Substitutions in a nanobody modelled against RutC

A glutamate in a loop near the N-terminus was the most distinctive residue of the site, accepting or lying beside contacts from both CDR1 and CDR3 of a nanobody (VHH). The target was the aminoacrylate peracid reductase RutC, from Pseudomonadota.

Target sequence: MNAITRIESNPKLSRAVVHNGVAWFSGIVATDWSEDIAGQTRQVLARLDELLEGVGSNRSRILSAQIWMKDMVADFDRINEVWSQWFTPGETPARATSQVTFDEADIRLELIVVAAVKA

Starting binder sequence: QVQLVESGGGLVQAGDSLRVSCAGSGFISPPLYMGWFRQAPGKEREFVASIGVFGVERYADSVRGRFTISRDNAESMMYLQMNSLKPEDTAVYYCAATGLGGGSYLEPEGYAYWGQGTQVTVSS

Predicted complex (target, then binder):
Amino acid sequence: MNAITRIESNPKLSRAVVHNGVAWFSGIVATDWSEDIAGQTRQVLARLDELLEGVGSNRSRILSAQIWMKDMVADFDRINEVWSQWFTPGETPARATSQVTFDEADIRLELIVVAAVKA
Amino acid sequence: QVQLVESGGGLVQAGDSLRVSCAGSGFISPPLYMGWFRQAPGKEREFVASIGVFGVERYADSVRGRFTISRDNAESMMYLQMNSLKPEDTAVYYCAATGLGGGSYLEPEGYAYWGQGTQVTVSS
């Protein structure tokens, strides 16, 4: 039975949980919500790089991504432009995209990632 | 409550080595990153080095090749081995650990927990 490693936990959640060479991250939002969808997506992806590196992973090792969006009609094409350019061709994760309601009105996306961790 | 306590600072001559330590307590789980920052008189706190929970290291350009960061998650310890010290390295050295929040891990804003600092003085 392999150990479950919990990273940066509080009573409600962990920043990351690692088990059997896979990392599950808590949701990622931008820190500056005054920016439009492209700006917020770039913040989220920059943060994701730092989180992945922290557990010995990288963007080419992402297995699964869920993008939760405030407004798919307004923002879907623009987020996809930023998203697709961030990956090396052929190295995109499995992805689902949904429209959701956020507690904070100015948040335009939250990203949920599962990634492989290098042994 | 998380506490970080630095030790091992002191006065040394240029060219000497010094090892500073950071003892952590109160962590329920290991932080994603731990790091060292330093602050010289009249200057802003600046990044020195960081180490991820699984050992990935980063260094400021001014210390790369001279300083080595290490981390022992089981003992909640972090170390900075400082070799070939220069007078420009004179500063209070702070250990820091990440928590839930935002901000880049190369900046002080990315760190939730801080020690009180240990003075390193390098005389010429």

All structures were computed, and every verdict on binding reflects a predicted interface rather than a measurement. Numbering is sequential along each chain and follows no antibody scheme.

The glutamate, E8, lay in the target's E8–P11 loop. The site also included strand residues I7, R15 and A16 and a helical surface spanning R47 to V55. Each step altered the baseline, the best design up to that point. Substituted positions always belong to the binder.

Step 1. V was changed to L at position 53 in CDR2. The valine had packed against target I7 and V55 and shared a backbone hydrogen bond with target G54. The variant ranked about the same and was not kept. Leucine retained I7 and the hydrogen bond but lost V55, so its extra length apparently offered nothing.

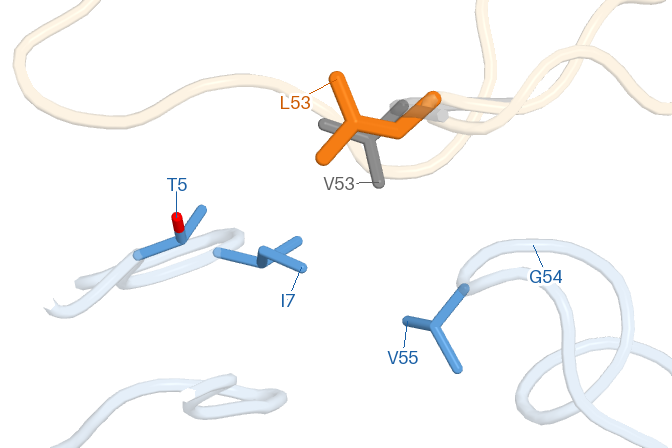
V to L at position 53 near target I7, G54 and V55, with the old side chain gray, the new one orange and target residues blue. Dashes in these pictures mark polar contacts in a single prediction; the text goes by what most predictions agree on, which may be fewer bonds.

Step 2. Three substitutions were combined: P to M at position 30 and L to S at 32 in CDR1, and Y to K at 105 in CDR3. Binder P30 and L32 had hydrogen-bonded to target E8 through their backbones, and L32 had packed against I7, E8, L51 and G54. Binder Y105 had contacted target R47, E50 and L51. This design ranked far worse, and no reliable complex was predicted. Losing hydrophobic bulk at 32 was a plausible cause, but the substitutions could not be separated.

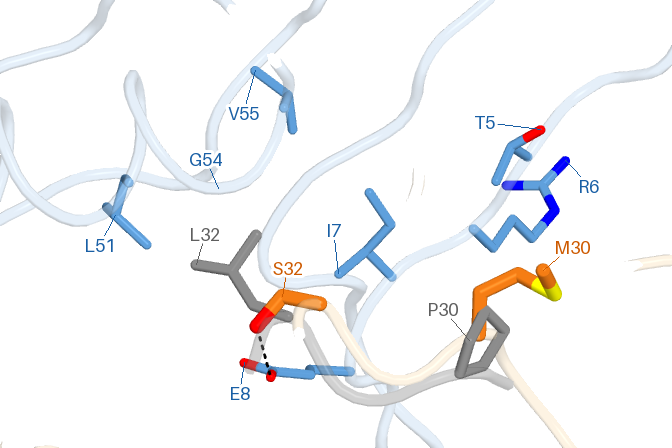
L to S at position 32 and P to M at 30, with target I7, E8, L51 and G54.

Step 3. T was changed to H at position 98 in CDR3, where threonine had hydrogen-bonded to target E8. The ranking was essentially unchanged, and the baseline stood. Histidine kept a bond to E8, packed against it and also bonded to target R47. Backbone bonds from binder V53 and G101 disappeared, perhaps offsetting the gain.

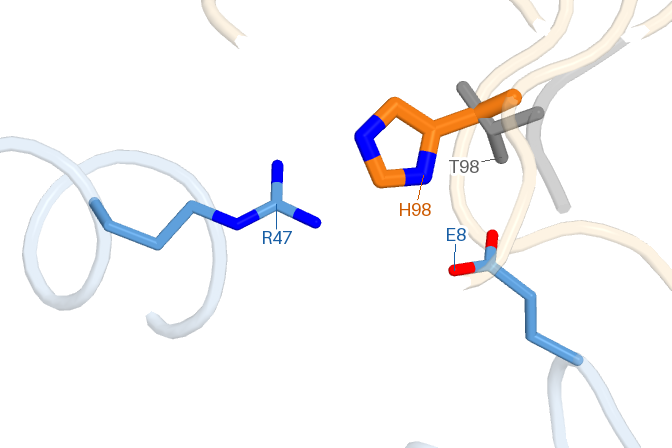
T to H at position 98, with target E8 and R47.

Step 4. CDR3 received L to P at position 100, G to S at 103 and Y to T at 105. Binder L100 had only grazed target E8, N10 and R15, the G103 backbone had bonded to R47, and Y105 had lain against the helix. Together they ranked worse. All three new residues made only marginal contact, and binder G99 and G101 lost backbone bonds to target R15 and R47, although G102 gained one to R47. The loop had probably rearranged, with no single substitution identifiable as the cause.

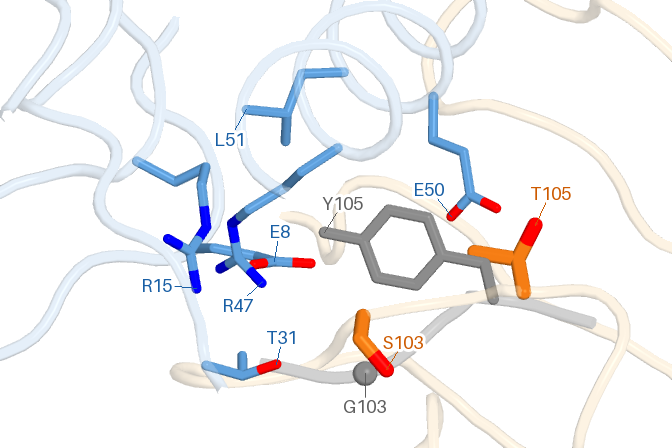
Y to T at position 105 and G to S at 103, with target R15, R47, E50 and L51.

Step 5. G was changed to Y at position 99, whose backbone had hydrogen-bonded to target R15. The result ranked far worse. The model could not place the binder with confidence, suggesting that this position lacked room for a side chain or needed glycine's backbone flexibility.

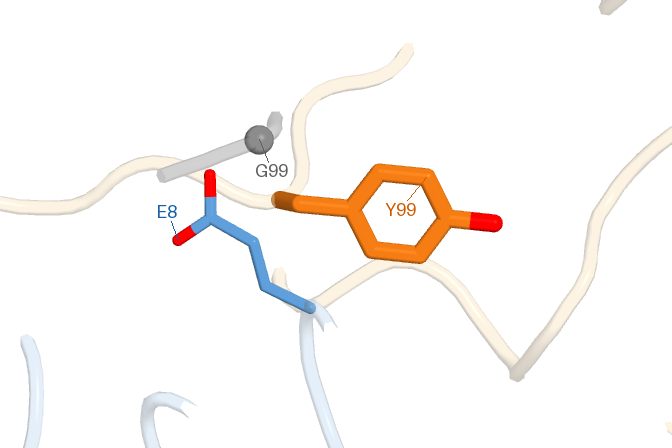
G to Y at position 99, with target E8.

Step 6. Y was changed to R at position 33 in CDR1. The tyrosine had packed against target E50 and G54 and hydrogen-bonded to their backbones. Arginine ranked worse. Despite the nearby glutamates it formed no salt bridge and only brushed target E53 and G54. A flat ring probably covered this helix surface better than a flexible, charged chain.

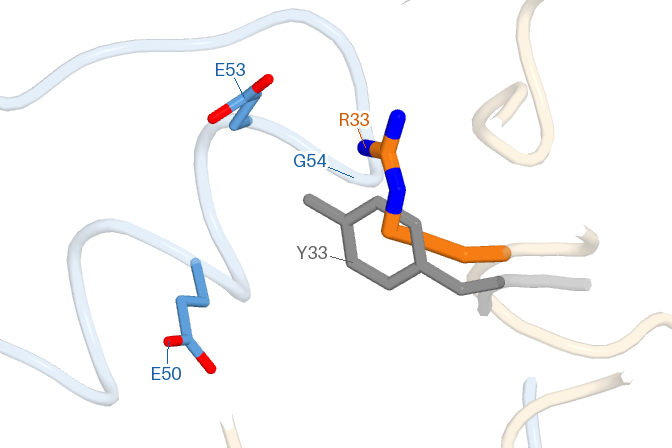
Y to R at position 33, with target E50, E53 and G54.

Step 7. L was changed to F at position 32, where leucine had packed against target I7, E8, L51 and G54. The variant ranked better and became the baseline. Phenylalanine kept those contacts and the backbone bond to E8, while also reaching target R15, A16, F25 and V55. The ring appeared to fill a largely hydrophobic pocket between strands and helix that leucine had only partly occupied.

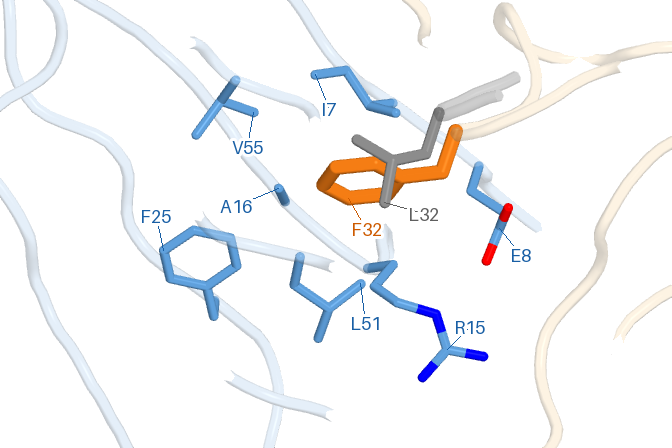
L to F at position 32, with target I7, R15, A16, F25, L51 and V55.

Step 8. Y was changed to N at position 105, which in this baseline packed only against target E50. The two designs ranked about level, and tyrosine stayed. Asparagine hydrogen-bonded to E50 through both backbone and side chain, so polar contacts could apparently stand in for the ring's packing.

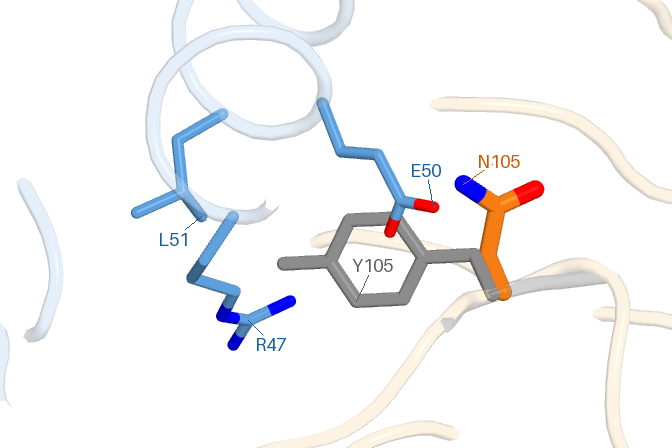
Y to N at position 105, with target R47, E50 and L51.

Step 9. L was changed to H at position 100, where leucine now packed against target N10, L13 and R15. The ranking hardly moved, and the substitution was dropped. Histidine retained only N10, suggesting that leucine's other contacts had contributed little.

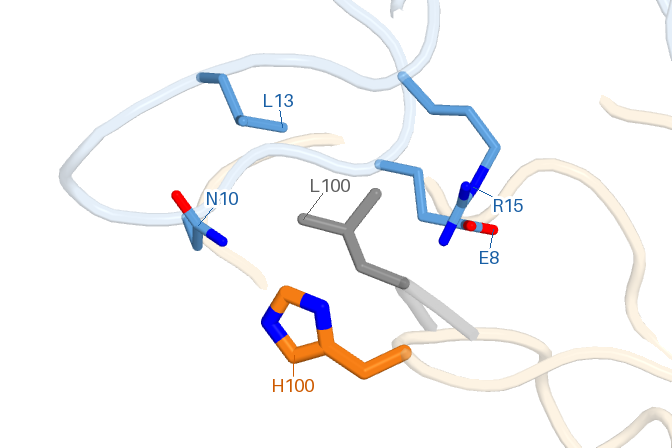
L to H at position 100, with target N10, L13 and R15.

Step 10. S to T at position 29 was combined with Y to F at 33 and L to W at 100. Binder S29 had hydrogen-bonded along target R6, E8 and S9, Y33 had packed and bonded at E50 and G54, and L100 had touched N10, L13 and R15. This combination ranked better, and all three were carried forward. Threonine preserved the bonds and added packing against target S9. Phenylalanine kept the helix packing without the hydroxyl's bonds. Tryptophan added contact with target S14 and a hydrogen bond to the E8 backbone. Fuller coverage of the target's loops may have helped, but no substitution could be credited alone.

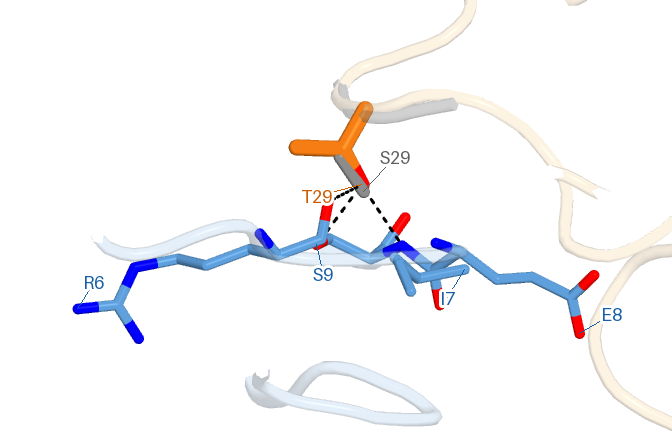
S to T at position 29, with target R6, I7, E8 and S9.

Step 11. The substitutions were P to F at position 31, F to L at 33 and G to P at 101. Binder P31 had lightly touched target I7 and E8, F33 had packed against E50 and G54, and G101 had skimmed R15 and R47. The design ranked far worse and yielded no dependable pose. Moving prolines could have reshaped both loops, and the ring at 33 was gone, but the cause remained unresolved.

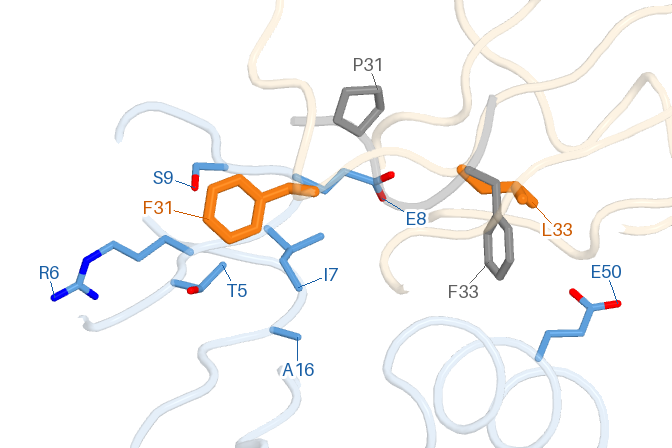
P to F at position 31 and F to L at 33, overlaid on the baseline pose, with target I7, E8, A16 and E50.

Step 12. F to L at position 32 and F to Y at 33 were combined with W to F at 100. Binder F32 had occupied the pocket, F33 had rested on the helix, and W100 had spanned target N10 to R15 while bonding to E8. The variant ranked worse. Tyrosine regained its hydrogen bonds, but leucine lost target R15, A16 and V55, and F100 packed only against S9 and N10. Poorer pocket filling agreed with step 7, although the other substitutions may have contributed.

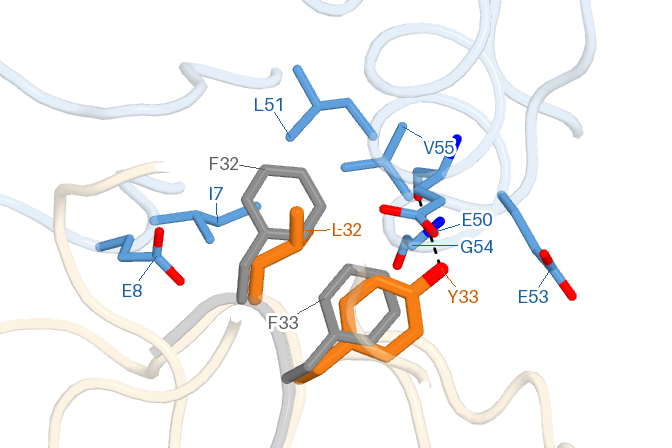
F to L at position 32 and F to Y at 33, with target I7, E50, L51, G54 and V55.

Step 13. F was changed to W at position 32, where phenylalanine had contacted target I7, R15, A16, L51, G54 and V55. Tryptophan ranked far worse. It lost A16 and V55, and binder I28 and T29 gave up some contacts with the target's N-terminal segment. The larger ring was probably too bulky to seat fully in the pocket.

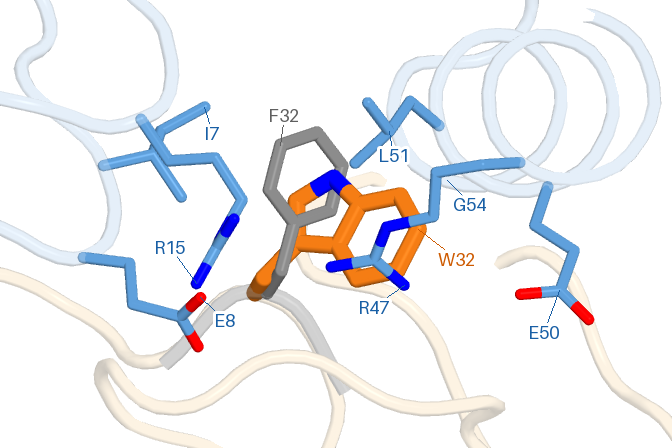
F to W at position 32, with target I7, E8, R15, L51 and G54.

Step 14. G was changed to D at position 99, which still bonded to target R15 through its backbone. The variant ranked worse than the baseline. That bond was lost, and the aspartate lay near the like-charged target E8. Repulsion probably added to the intolerance of side chains suggested by step 5.

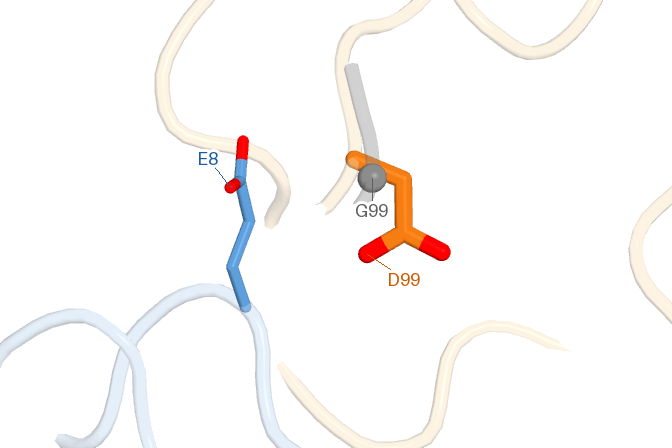
G to D at position 99, with target E8.

Step 15. F was changed to M at position 33, where the ring had packed against target E50 and G54. Methionine ranked far worse, with no credible binding arrangement predicted. Taken with the arginine result, this suggested that the surface favored an aromatic ring and that hydrophobicity alone was insufficient.

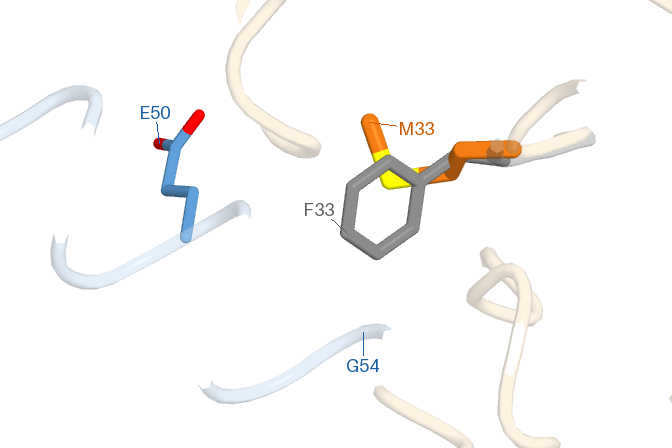
F to M at position 33, overlaid on the baseline pose, with target E50 and G54.

The best design came from step 10 and carried T29, F32, F33 and W100. It ranked better than the starting design, and its interface was predicted with moderate confidence.

Final binder sequence: QVQLVESGGGLVQAGDSLRVSCAGSGFITPPFFMGWFRQAPGKEREFVASIGVFGVERYADSVRGRFTISRDNAESMMYLQMNSLKPEDTAVYYCAATGWGGGSYLEPEGYAYWGQGTQVTVSS

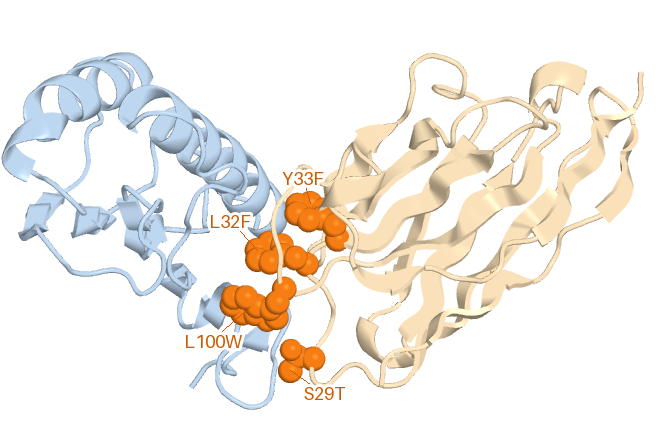
The whole final complex, with the target pale blue, the binder pale orange and side chains that differ from the start as orange spheres.

The predictions favored a binder with phenylalanine at position 32, filling the pocket around target I7, A16, L51 and V55, where leucine seemed too small and tryptophan too large. They also favored an aromatic ring at 33 against target E50 and G54, and glycine at 99 for its backbone bond to R15. Binder T29, P30 and T98 hydrogen-bonded to the E8 loop, and R58 paired with target E53. T29 and W100 were supported only as a group with F33. Positions 53, 98 and 105 each tolerated an alternative without gain. The substitutions to avoid, on these predictions, were flexible chains at 33 and bulky or acidic side chains at 99, and combinations that put proline into CDR3 also fared poorly.